The target is a bacterial cytotoxin: MKIIRSPRFDRAYKKLPNEIKELFKNKFRLFISSNMKHPSLRVKRIKGTKDIWEASIGMNYRFTFQKIESNVNLRVIGGHKVVEKP

The starting antibody Fv is: VH: EVQLVESGGGLVKPGGSLRLSCAASGFTFSNFEMHWVRQTPEKRLEWVATINYNGSETYFPDSVKGRFTISRDNAKNSLYLQMNSLRAEDTAVYYCARQPGPPWDDEDYGKAVWGQGTTVTVSS VL: DIVMTQTPLSLSVTPGQPASISCKSSQRLDEEEDPGVVNWYLQKPGQSPQLLIYYDDDRASGVPDRFSGSGSGTDFTLKISRVEAEDVGVYYCMQEEDDHLTFGGGTKVEIK

In silico complex, binder last:
Amino acid sequence: MKIIRSPRFDRAYKKLPNEIKELFKNKFRLFISSNMKHPSLRVKRIKGTKDIWEASIGMNYRFTFQKIESNVNLRVIGGHKVVEKP
Amino acid sequence: EVQLVESGGGLVKPGGSLRLSCAASGFTFSNFEMHWVRQTPEKRLEWVATINYNGSETYFPDSVKGRFTISRDNAKNSLYLQMNSLRAEDTAVYYCARQPGPPWDDEDYGKAVWGQGTTVTVSS
Amino acid sequence: DIVMTQTPLSLSVTPGQPASISCKSSQRLDEEEDPGVVNWYLQKPGQSPQLLIYYDDDRASGVPDRFSGSGSGTDFTLKISRVEAEDVGVYYCMQEEDDHLTFGGGTKVEIK
Repeated sequence: MKIIRSPRFDRAYKKLPNEIKELFKNKFRLFISSNMKHPSLRVKRIKGTKDIWEASIGMNYRFTFQKIESNVNLRVIGGHKVVEKP
Repeated sequence: EVQLVESGGGLVKPGGSLRLSCAASGFTFSNFEMHWVRQTPEKRLEWVATINYNGSETYFPDSVKGRFTISRDNAKNSLYLQMNSLRAEDTAVYYCARQPGPPWDDEDYGKAVWGQGTTVTVSS
Repeated sequence: DIVMTQTPLSLSVTPGQPASISCKSSQRLDEEEDPGVVNWYLQKPGQSPQLLIYYDDDRASGVPDRFSGSGSGTDFTLKISRVEAEDVGVYYCMQEEDDHLTFGGGTKVEIK
């Protein structure tokens, strides 16, 4: 699994509280090691999109991503509003 | 060494077309969003186009939308700008550019690259 | 569209003295769903622009520590703690948001 990050994801990550950055790091290890399948990630496709998914990191935070062949493109990270512009 | 080398600039009449090329080396080109930026004779810097890592998303300011297209060939480590319906205000030095990776990325941390530029002159 | 207002337009600085350049964005760059960052570039005479500061306050590779960036929201600042002769040129801020890039108008820095 190759991980590509969009610049939008990186900008959003920069602005996160430090405790949320730590939560993401832990959840992202789980995301990789479980091939996105661990139940606590609550992975689901965002309604109204062709190929954009979300995964939970806790405390009402999530990230959005695309599956492209064997690759994962991280799109944005933040609170519940990110699903309005995934 | 990370390098970007632009080519294809020249003198063209209003309404004409040019294709700019950018050859990339020294990094994994297919991992990066790429941009074209131009510098006018008045030394203003203006963004011209953006293309994501695989070419599936492109973005343009209103000033060039519909006239310019951006593309990439990841197998050839090459970025392109097709400029149509050129106007005098498009006269500039055109740079291709790679964004820096974020500070927490160990591989390309803090490395931003602009090429040397290629000059486009649109004149009767 | 976001406008980046850069001040001053020019600076004449005695060698060894500090300098400060300001950029103000017309909109906040810290919105959760549409975050932006500010980068700073220096264009030395006869050269292409080179990155100094990125992601608001991170120094680019090879840039001396006398350069620092700061700011949040709408107000961003580049500081040079001790200006040297090699720092002469035009400084530009740039914002990056929603895959749109906007440059400030530039600040010419000279040695007096």

All structures here are modelled, and every statement about binding is a prediction drawn from them, not a measurement.

The first mutant pairs light-chain (LC) Glu32→Asp with LC Asp58→Tyr, numbered sequentially along the chain, and is predicted to weaken binding. Originally, LC Glu32 in CDR-L1 hydrogen-bonds to the backbone of target Gly79, and LC Asp58 in CDR-L2 forms a salt bridge with target Lys14. Shortening one acid and removing the other could cost both contacts, but the mutant cannot be placed reliably on the target. The starting antibody remains the working design.

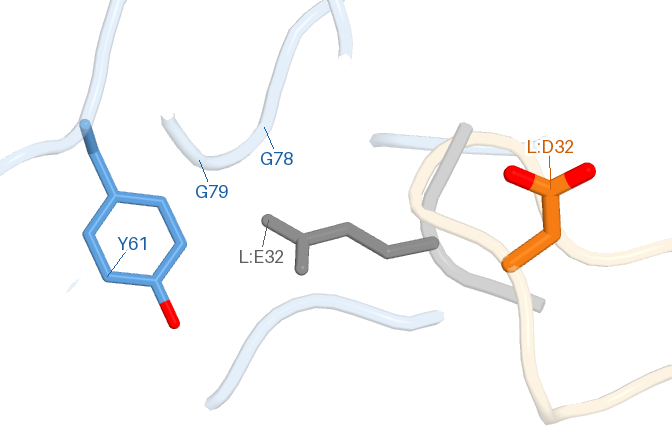
LC Glu32→Asp is overlaid on the earlier pose near target Tyr61, Gly78 and Gly79, with the old side chain gray, the new one orange and the target blue. Throughout, dashed lines are the polar contacts of just the one model drawn; the text goes by what most predictions agree on, which may be fewer bonds.

In the heavy chain (HC), Asn31→Ile is predicted to improve binding greatly. This CDR-H1 position trades a hydrogen bond to target Lys2 for packing against Lys2 and Ile4, suggesting that this strand suits a nonpolar partner. HC Gln99 and Pro100 also gain hydrogen bonds to target Arg5, while the losses include a salt bridge from HC Glu57 to target Arg75. The mutation is carried forward.

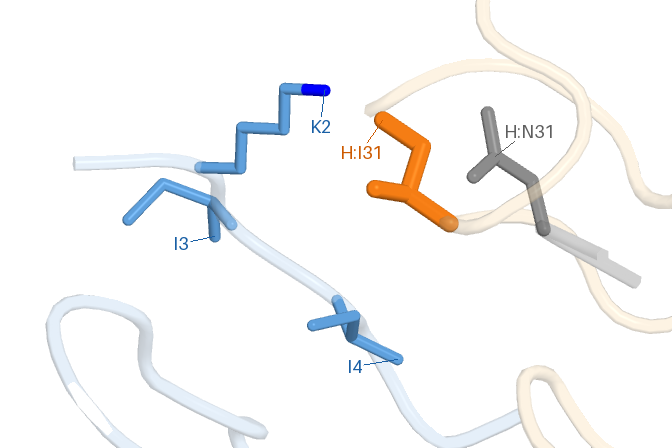
HC Asn31→Ile is shown with target Lys2, Ile3 and Ile4.

With HC Pro102→Asp in CDR-H3, the modelled interface deteriorates. Aspartate keeps the packing against target Arg5 and adds a salt bridge, yet HC Gln99 and Pro100 lose their hydrogen bonds to that residue. Proline's rigid ring may hold a loop shape worth more than the new charge pair. Proline stays.

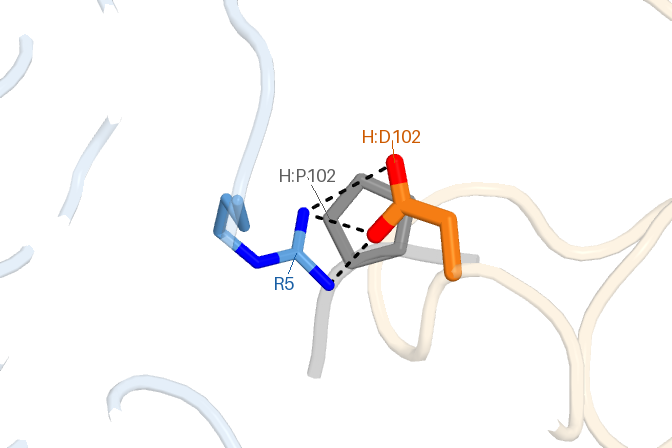
HC Pro102→Asp is shown with target Arg5.

Together, HC Glu33→Trp and LC Glu97→Lys are predicted to strengthen binding. In CDR-H1, the glutamate touches only target Pro7, whereas the broad indole covers both Ser6 and Pro7. The salt bridge from HC Glu57 to target Arg75 returns, although two hydrogen bonds to target Arg5 disappear. LC position 97, in CDR-L3, only grazes target Arg11 before and after. Tryptophan is therefore the likelier contributor, but this mutant cannot separate the two. Both enter the working design.

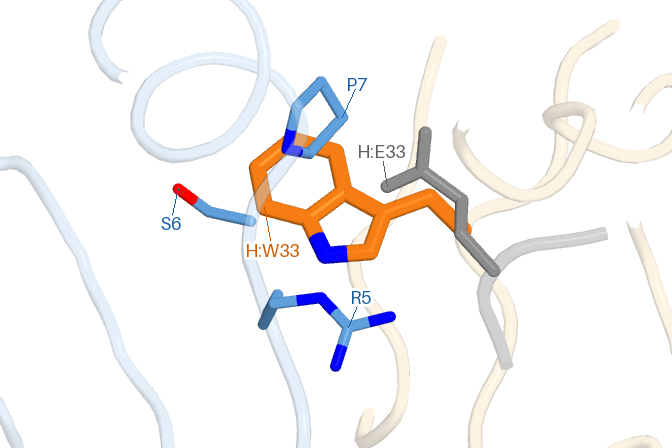
HC Glu33→Trp appears beside target Arg5, Ser6 and Pro7.

HC Asp108→Glu is predicted to be beneficial. Neither acid makes a lasting contact with the target, so the effect is presumably indirect, perhaps through the shape of CDR-H3. In that loop, HC Gln99, Pro100 and Gly101 gain hydrogen bonds to target Arg5, while HC Asp105 loses its salt bridge to it. The glutamate is kept.

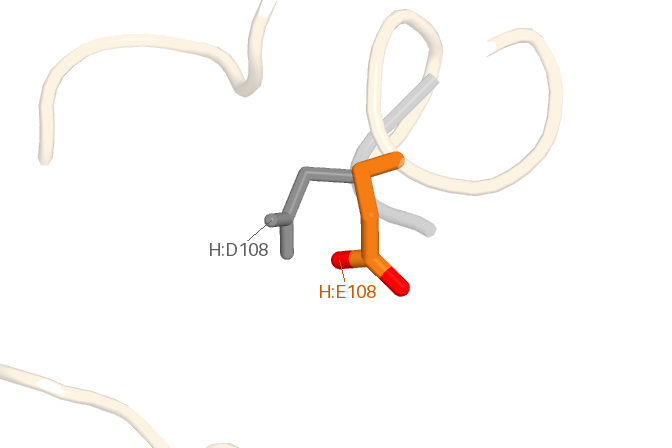
HC Asp108→Glu is shown with the old binder overlaid on the new pose and no target residue near enough to draw.

Combining HC Trp33→Glu with LC Pro35→Gly is predicted to impair binding. The HC reversion gives up target Ser6. In CDR-L1, glycine preserves the backbone hydrogen bond to target Arg11 but has no side chain to replace proline's packing against Arg11, Ala12 and Lys15. Neighbouring LC Asp34 also loses its salt bridge to target Arg11. Either mutation could be responsible, and neither is retained.

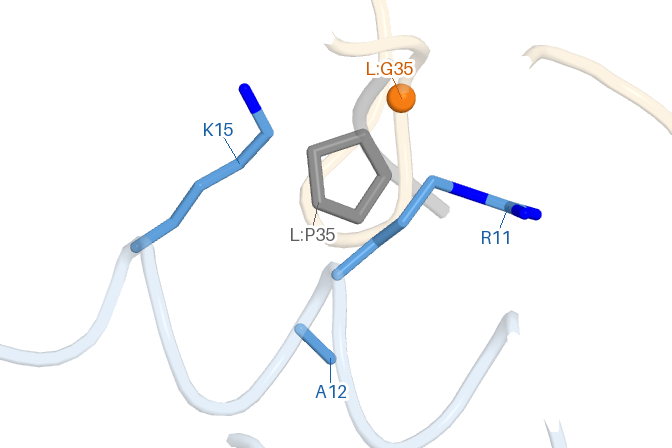
LC Pro35→Gly is shown with target Arg11, Ala12 and Lys15.

HC Ile31→Leu is predicted to be neutral. Leucine lies against target Lys2 and Ile4 just as isoleucine does, so nonpolar bulk seems to matter more than where the side chain branches. The working design keeps isoleucine.

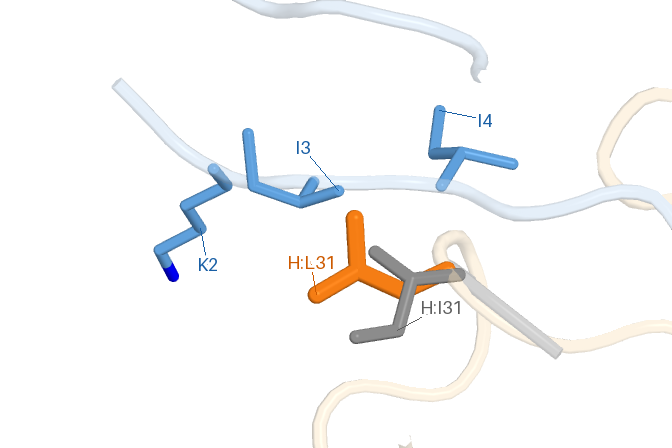
HC Ile31→Leu appears beside target Lys2, Ile3 and Ile4.

At the same position, HC Ile31→Glu is predicted to weaken binding. Glutamate still touches target Lys2, and HC Ser30 gains a hydrogen bond to that lysine, but contact with target Ile4 is lost. An acid near a lysine looks attractive, yet both polar residues seen here fail to cover Ile4, which probably matters more. Isoleucine stays.

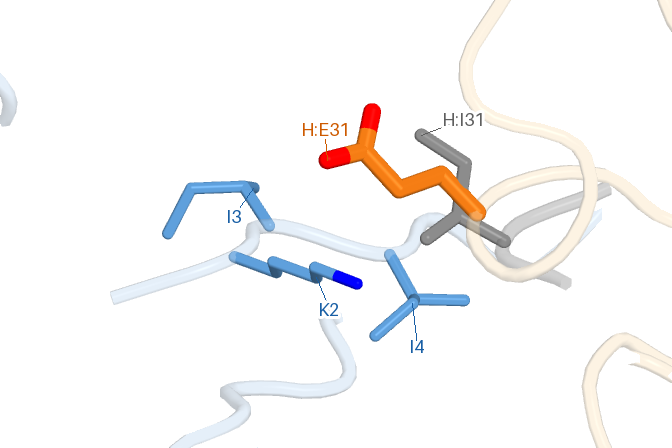
HC Ile31→Glu is shown with target Lys2, Ile3 and Ile4.

LC Lys97→Gln leaves the modelled interface about as favorable as before. Both side chains only brush target Arg11, so removing the charge has little to disturb. The mutation is not adopted.

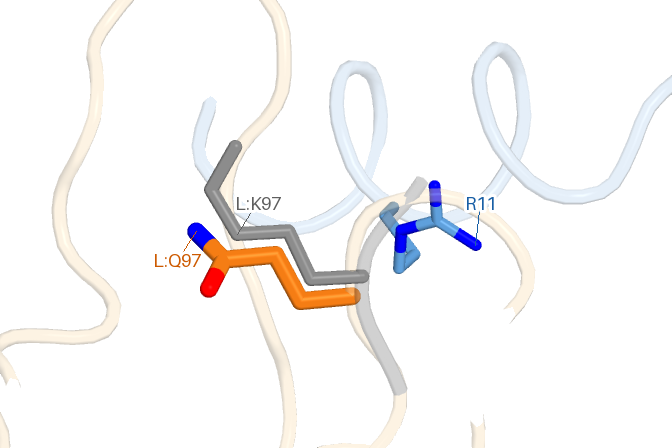
LC Lys97→Gln is shown with target Arg11.

When HC Trp33→Gln accompanies LC Pro35→Glu, the modelled interface deteriorates. Glutamine reaches target Pro7 but not Ser6. The new LC glutamate touches only target Lys15, giving up the packing against Arg11 and Ala12 and the backbone hydrogen bond to Arg11. It forms no salt bridge despite its basic surroundings. Lost packing at either site could explain the result, and both mutations are discarded.

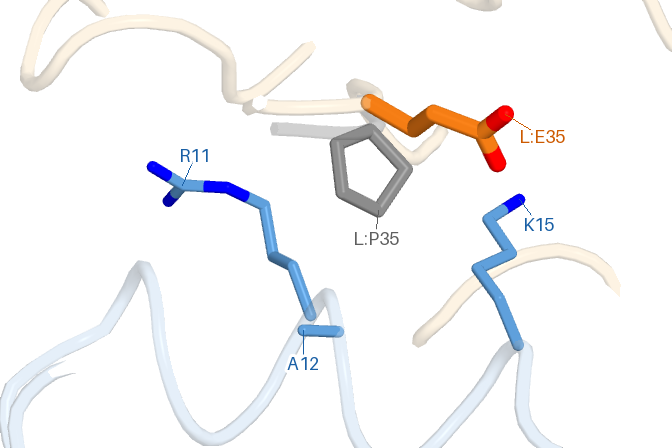
LC Pro35→Glu appears beside target Arg11, Ala12 and Lys15.

LC Gly36→Trp is predicted to have little effect on binding. This CDR-L1 position hydrogen-bonds to target Lys15 through its backbone, which tryptophan also does. The large ring finds no additional contact, and glycine remains.

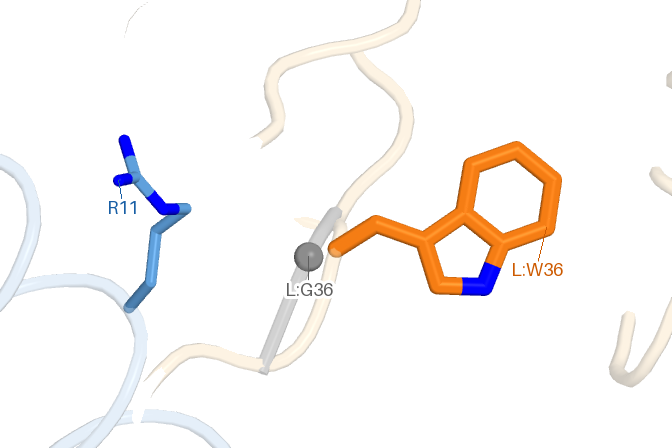
LC Gly36→Trp is shown with target Arg11.

For LC Lys97→Trp, the prediction is neutral. Like lysine, tryptophan scarcely meets target Arg11, suggesting that this position is too peripheral for bulk to help. The working design is unchanged.

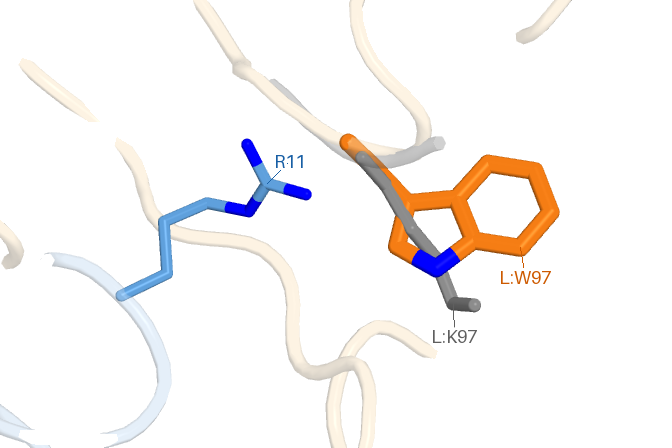
LC Lys97→Trp is shown with target Arg11.

The pair LC Tyr55→Lys and LC Asp98→Ala is predicted to be neutral. In CDR-L2, lysine keeps tyrosine's packing against target Asp10 and Lys14 and adds Arg11, perhaps because its long hydrocarbon stem can stand in for the ring. LC position 98 in CDR-L3 stays at the fringe of target Arg11, while CDR-L1 loses some contacts with Arg8, Arg11 and Lys81. Neither mutation is kept.

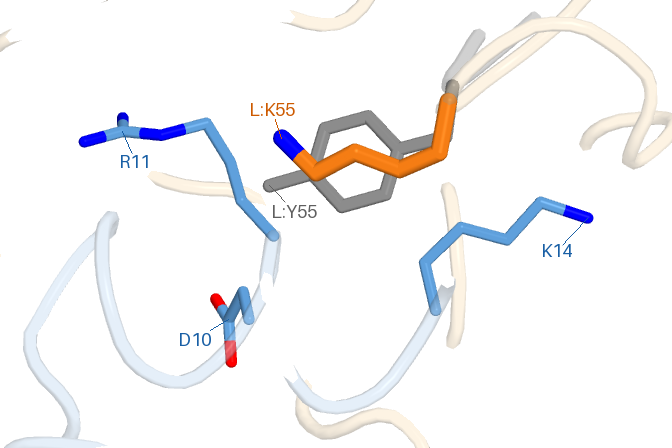
LC Tyr55→Lys appears beside target Asp10, Arg11 and Lys14.

LC Tyr55→Thr is predicted neither to strengthen nor to weaken binding. The smaller threonine still touches target Lys14 but no longer reaches Asp10, so the aromatic ring appears dispensable. With nothing gained, tyrosine stays.

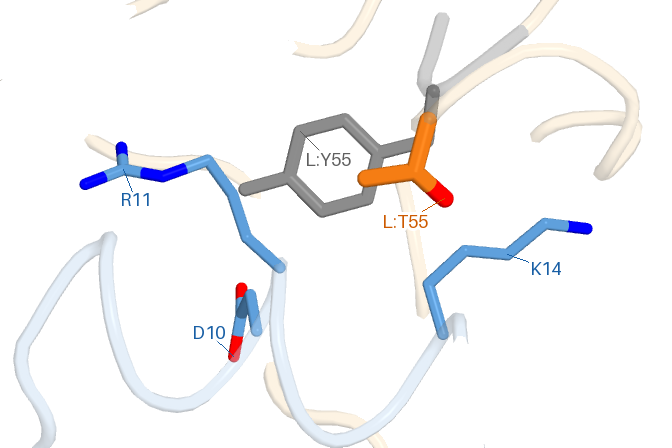
LC Tyr55→Thr is shown with target Asp10, Arg11 and Lys14.

LC Lys97→Glu, which restores the starting residue, is predicted to be neutral. Contact with target Arg11 is marginal with either charge. Because this undoes half of the earlier double mutant at no evident cost, it points to HC Trp33 as the source of that gain. The working design retains lysine.

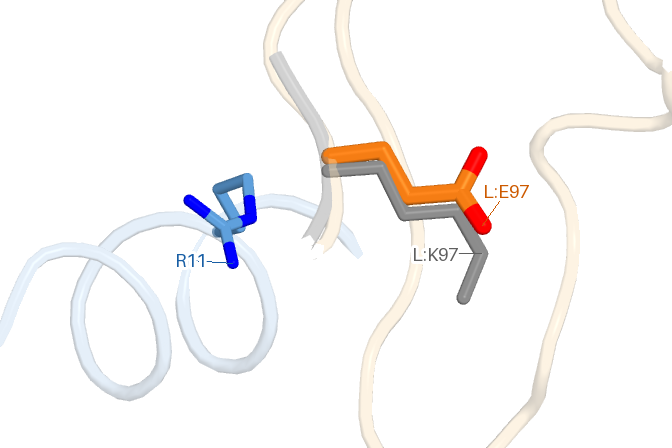
LC Lys97→Glu is shown with target Arg11.

After LC Asp98→Lys, predicted binding is about the same. Both residues only skim target Arg11, probably too lightly for the charge reversal to matter. LC Glu33 loses its backbone hydrogen bond to target Arg8 without apparent penalty. Aspartate stays.

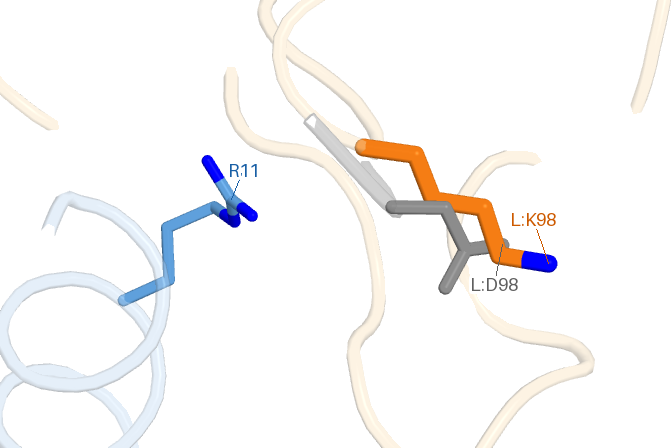
LC Asp98→Lys is shown with target Arg11.

LC Gly36→Ala with LC Asp98→Asn is predicted to be neutral. Alanine loses the backbone hydrogen bond to target Lys15, and asparagine remains as peripheral as aspartate. Among other shifts, LC Glu33 exchanges contacts with target Arg8 and Lys81 for a salt bridge to Lys85, which may offset the losses. Neither mutation is adopted.

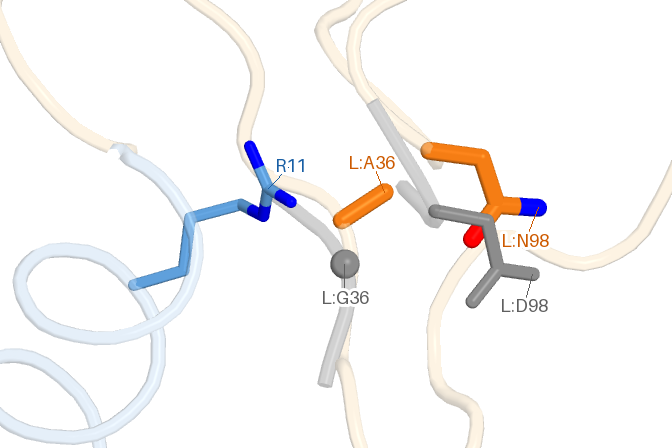
LC Gly36→Ala and LC Asp98→Asn are shown with target Arg11.

The best design overall carries HC Asn31→Ile, HC Glu33→Trp, HC Asp108→Glu and LC Glu97→Lys. Its interface is modelled with confidence, and it is predicted to bind far better than the starting antibody.

Its sequence is: VH: EVQLVESGGGLVKPGGSLRLSCAASGFTFSIFWMHWVRQTPEKRLEWVATINYNGSETYFPDSVKGRFTISRDNAKNSLYLQMNSLRAEDTAVYYCARQPGPPWDDEEYGKAVWGQGTTVTVSS VL: DIVMTQTPLSLSVTPGQPASISCKSSQRLDEEEDPGVVNWYLQKPGQSPQLLIYYDDDRASGVPDRFSGSGSGTDFTLKISRVEAEDVGVYYCMQEKDDHLTFGGGTKVEIK

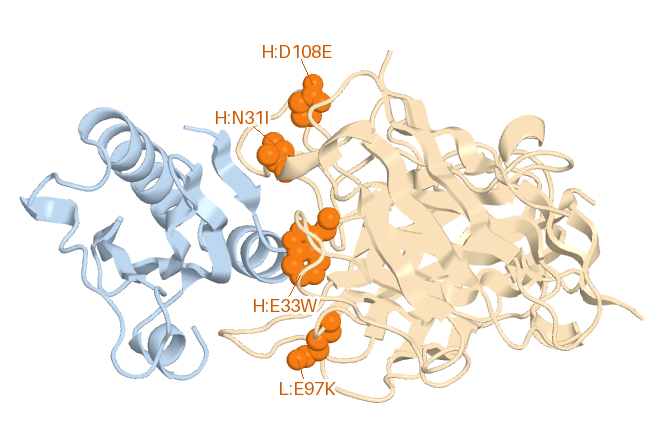
The final complex shows the target in pale blue, the binder in pale orange and the side chains that differ from the start as orange spheres.

Against this target, the predictions favor nonpolar packing from CDR-H1: isoleucine or leucine at HC 31 against target Lys2 and Ile4, and tryptophan at HC 33 over Ser6 and Pro7. In CDR-H3 they prefer proline at HC 102 and glutamate at HC 108 to aspartate at either position, possibly because these support the loop's hydrogen bonds to target Arg5. HC Trp104, which is never varied, lies against a largely hydrophobic patch that includes target Phe9, Tyr13, Phe24, Phe28 and Leu74.

The modelled light chain meets a basic helix, with LC Asp34, Asp56, Asp57, Asp58 and Glu96 forming salt bridges among target Arg8, Arg11, Lys14 and Lys15, and LC Pro35 packing against the same helix. These acids and the proline are sensible to preserve, although no mutant isolates their contributions. LC positions 36, 55, 97 and 98 tolerate varied side chains without predicted gain. The predictions argue against asparagine or glutamate at HC 31, against trading HC Pro102 for a salt bridge, against replacing HC Trp33 and LC Pro35 together, and against shortening LC Glu32 while removing the charge at LC 58.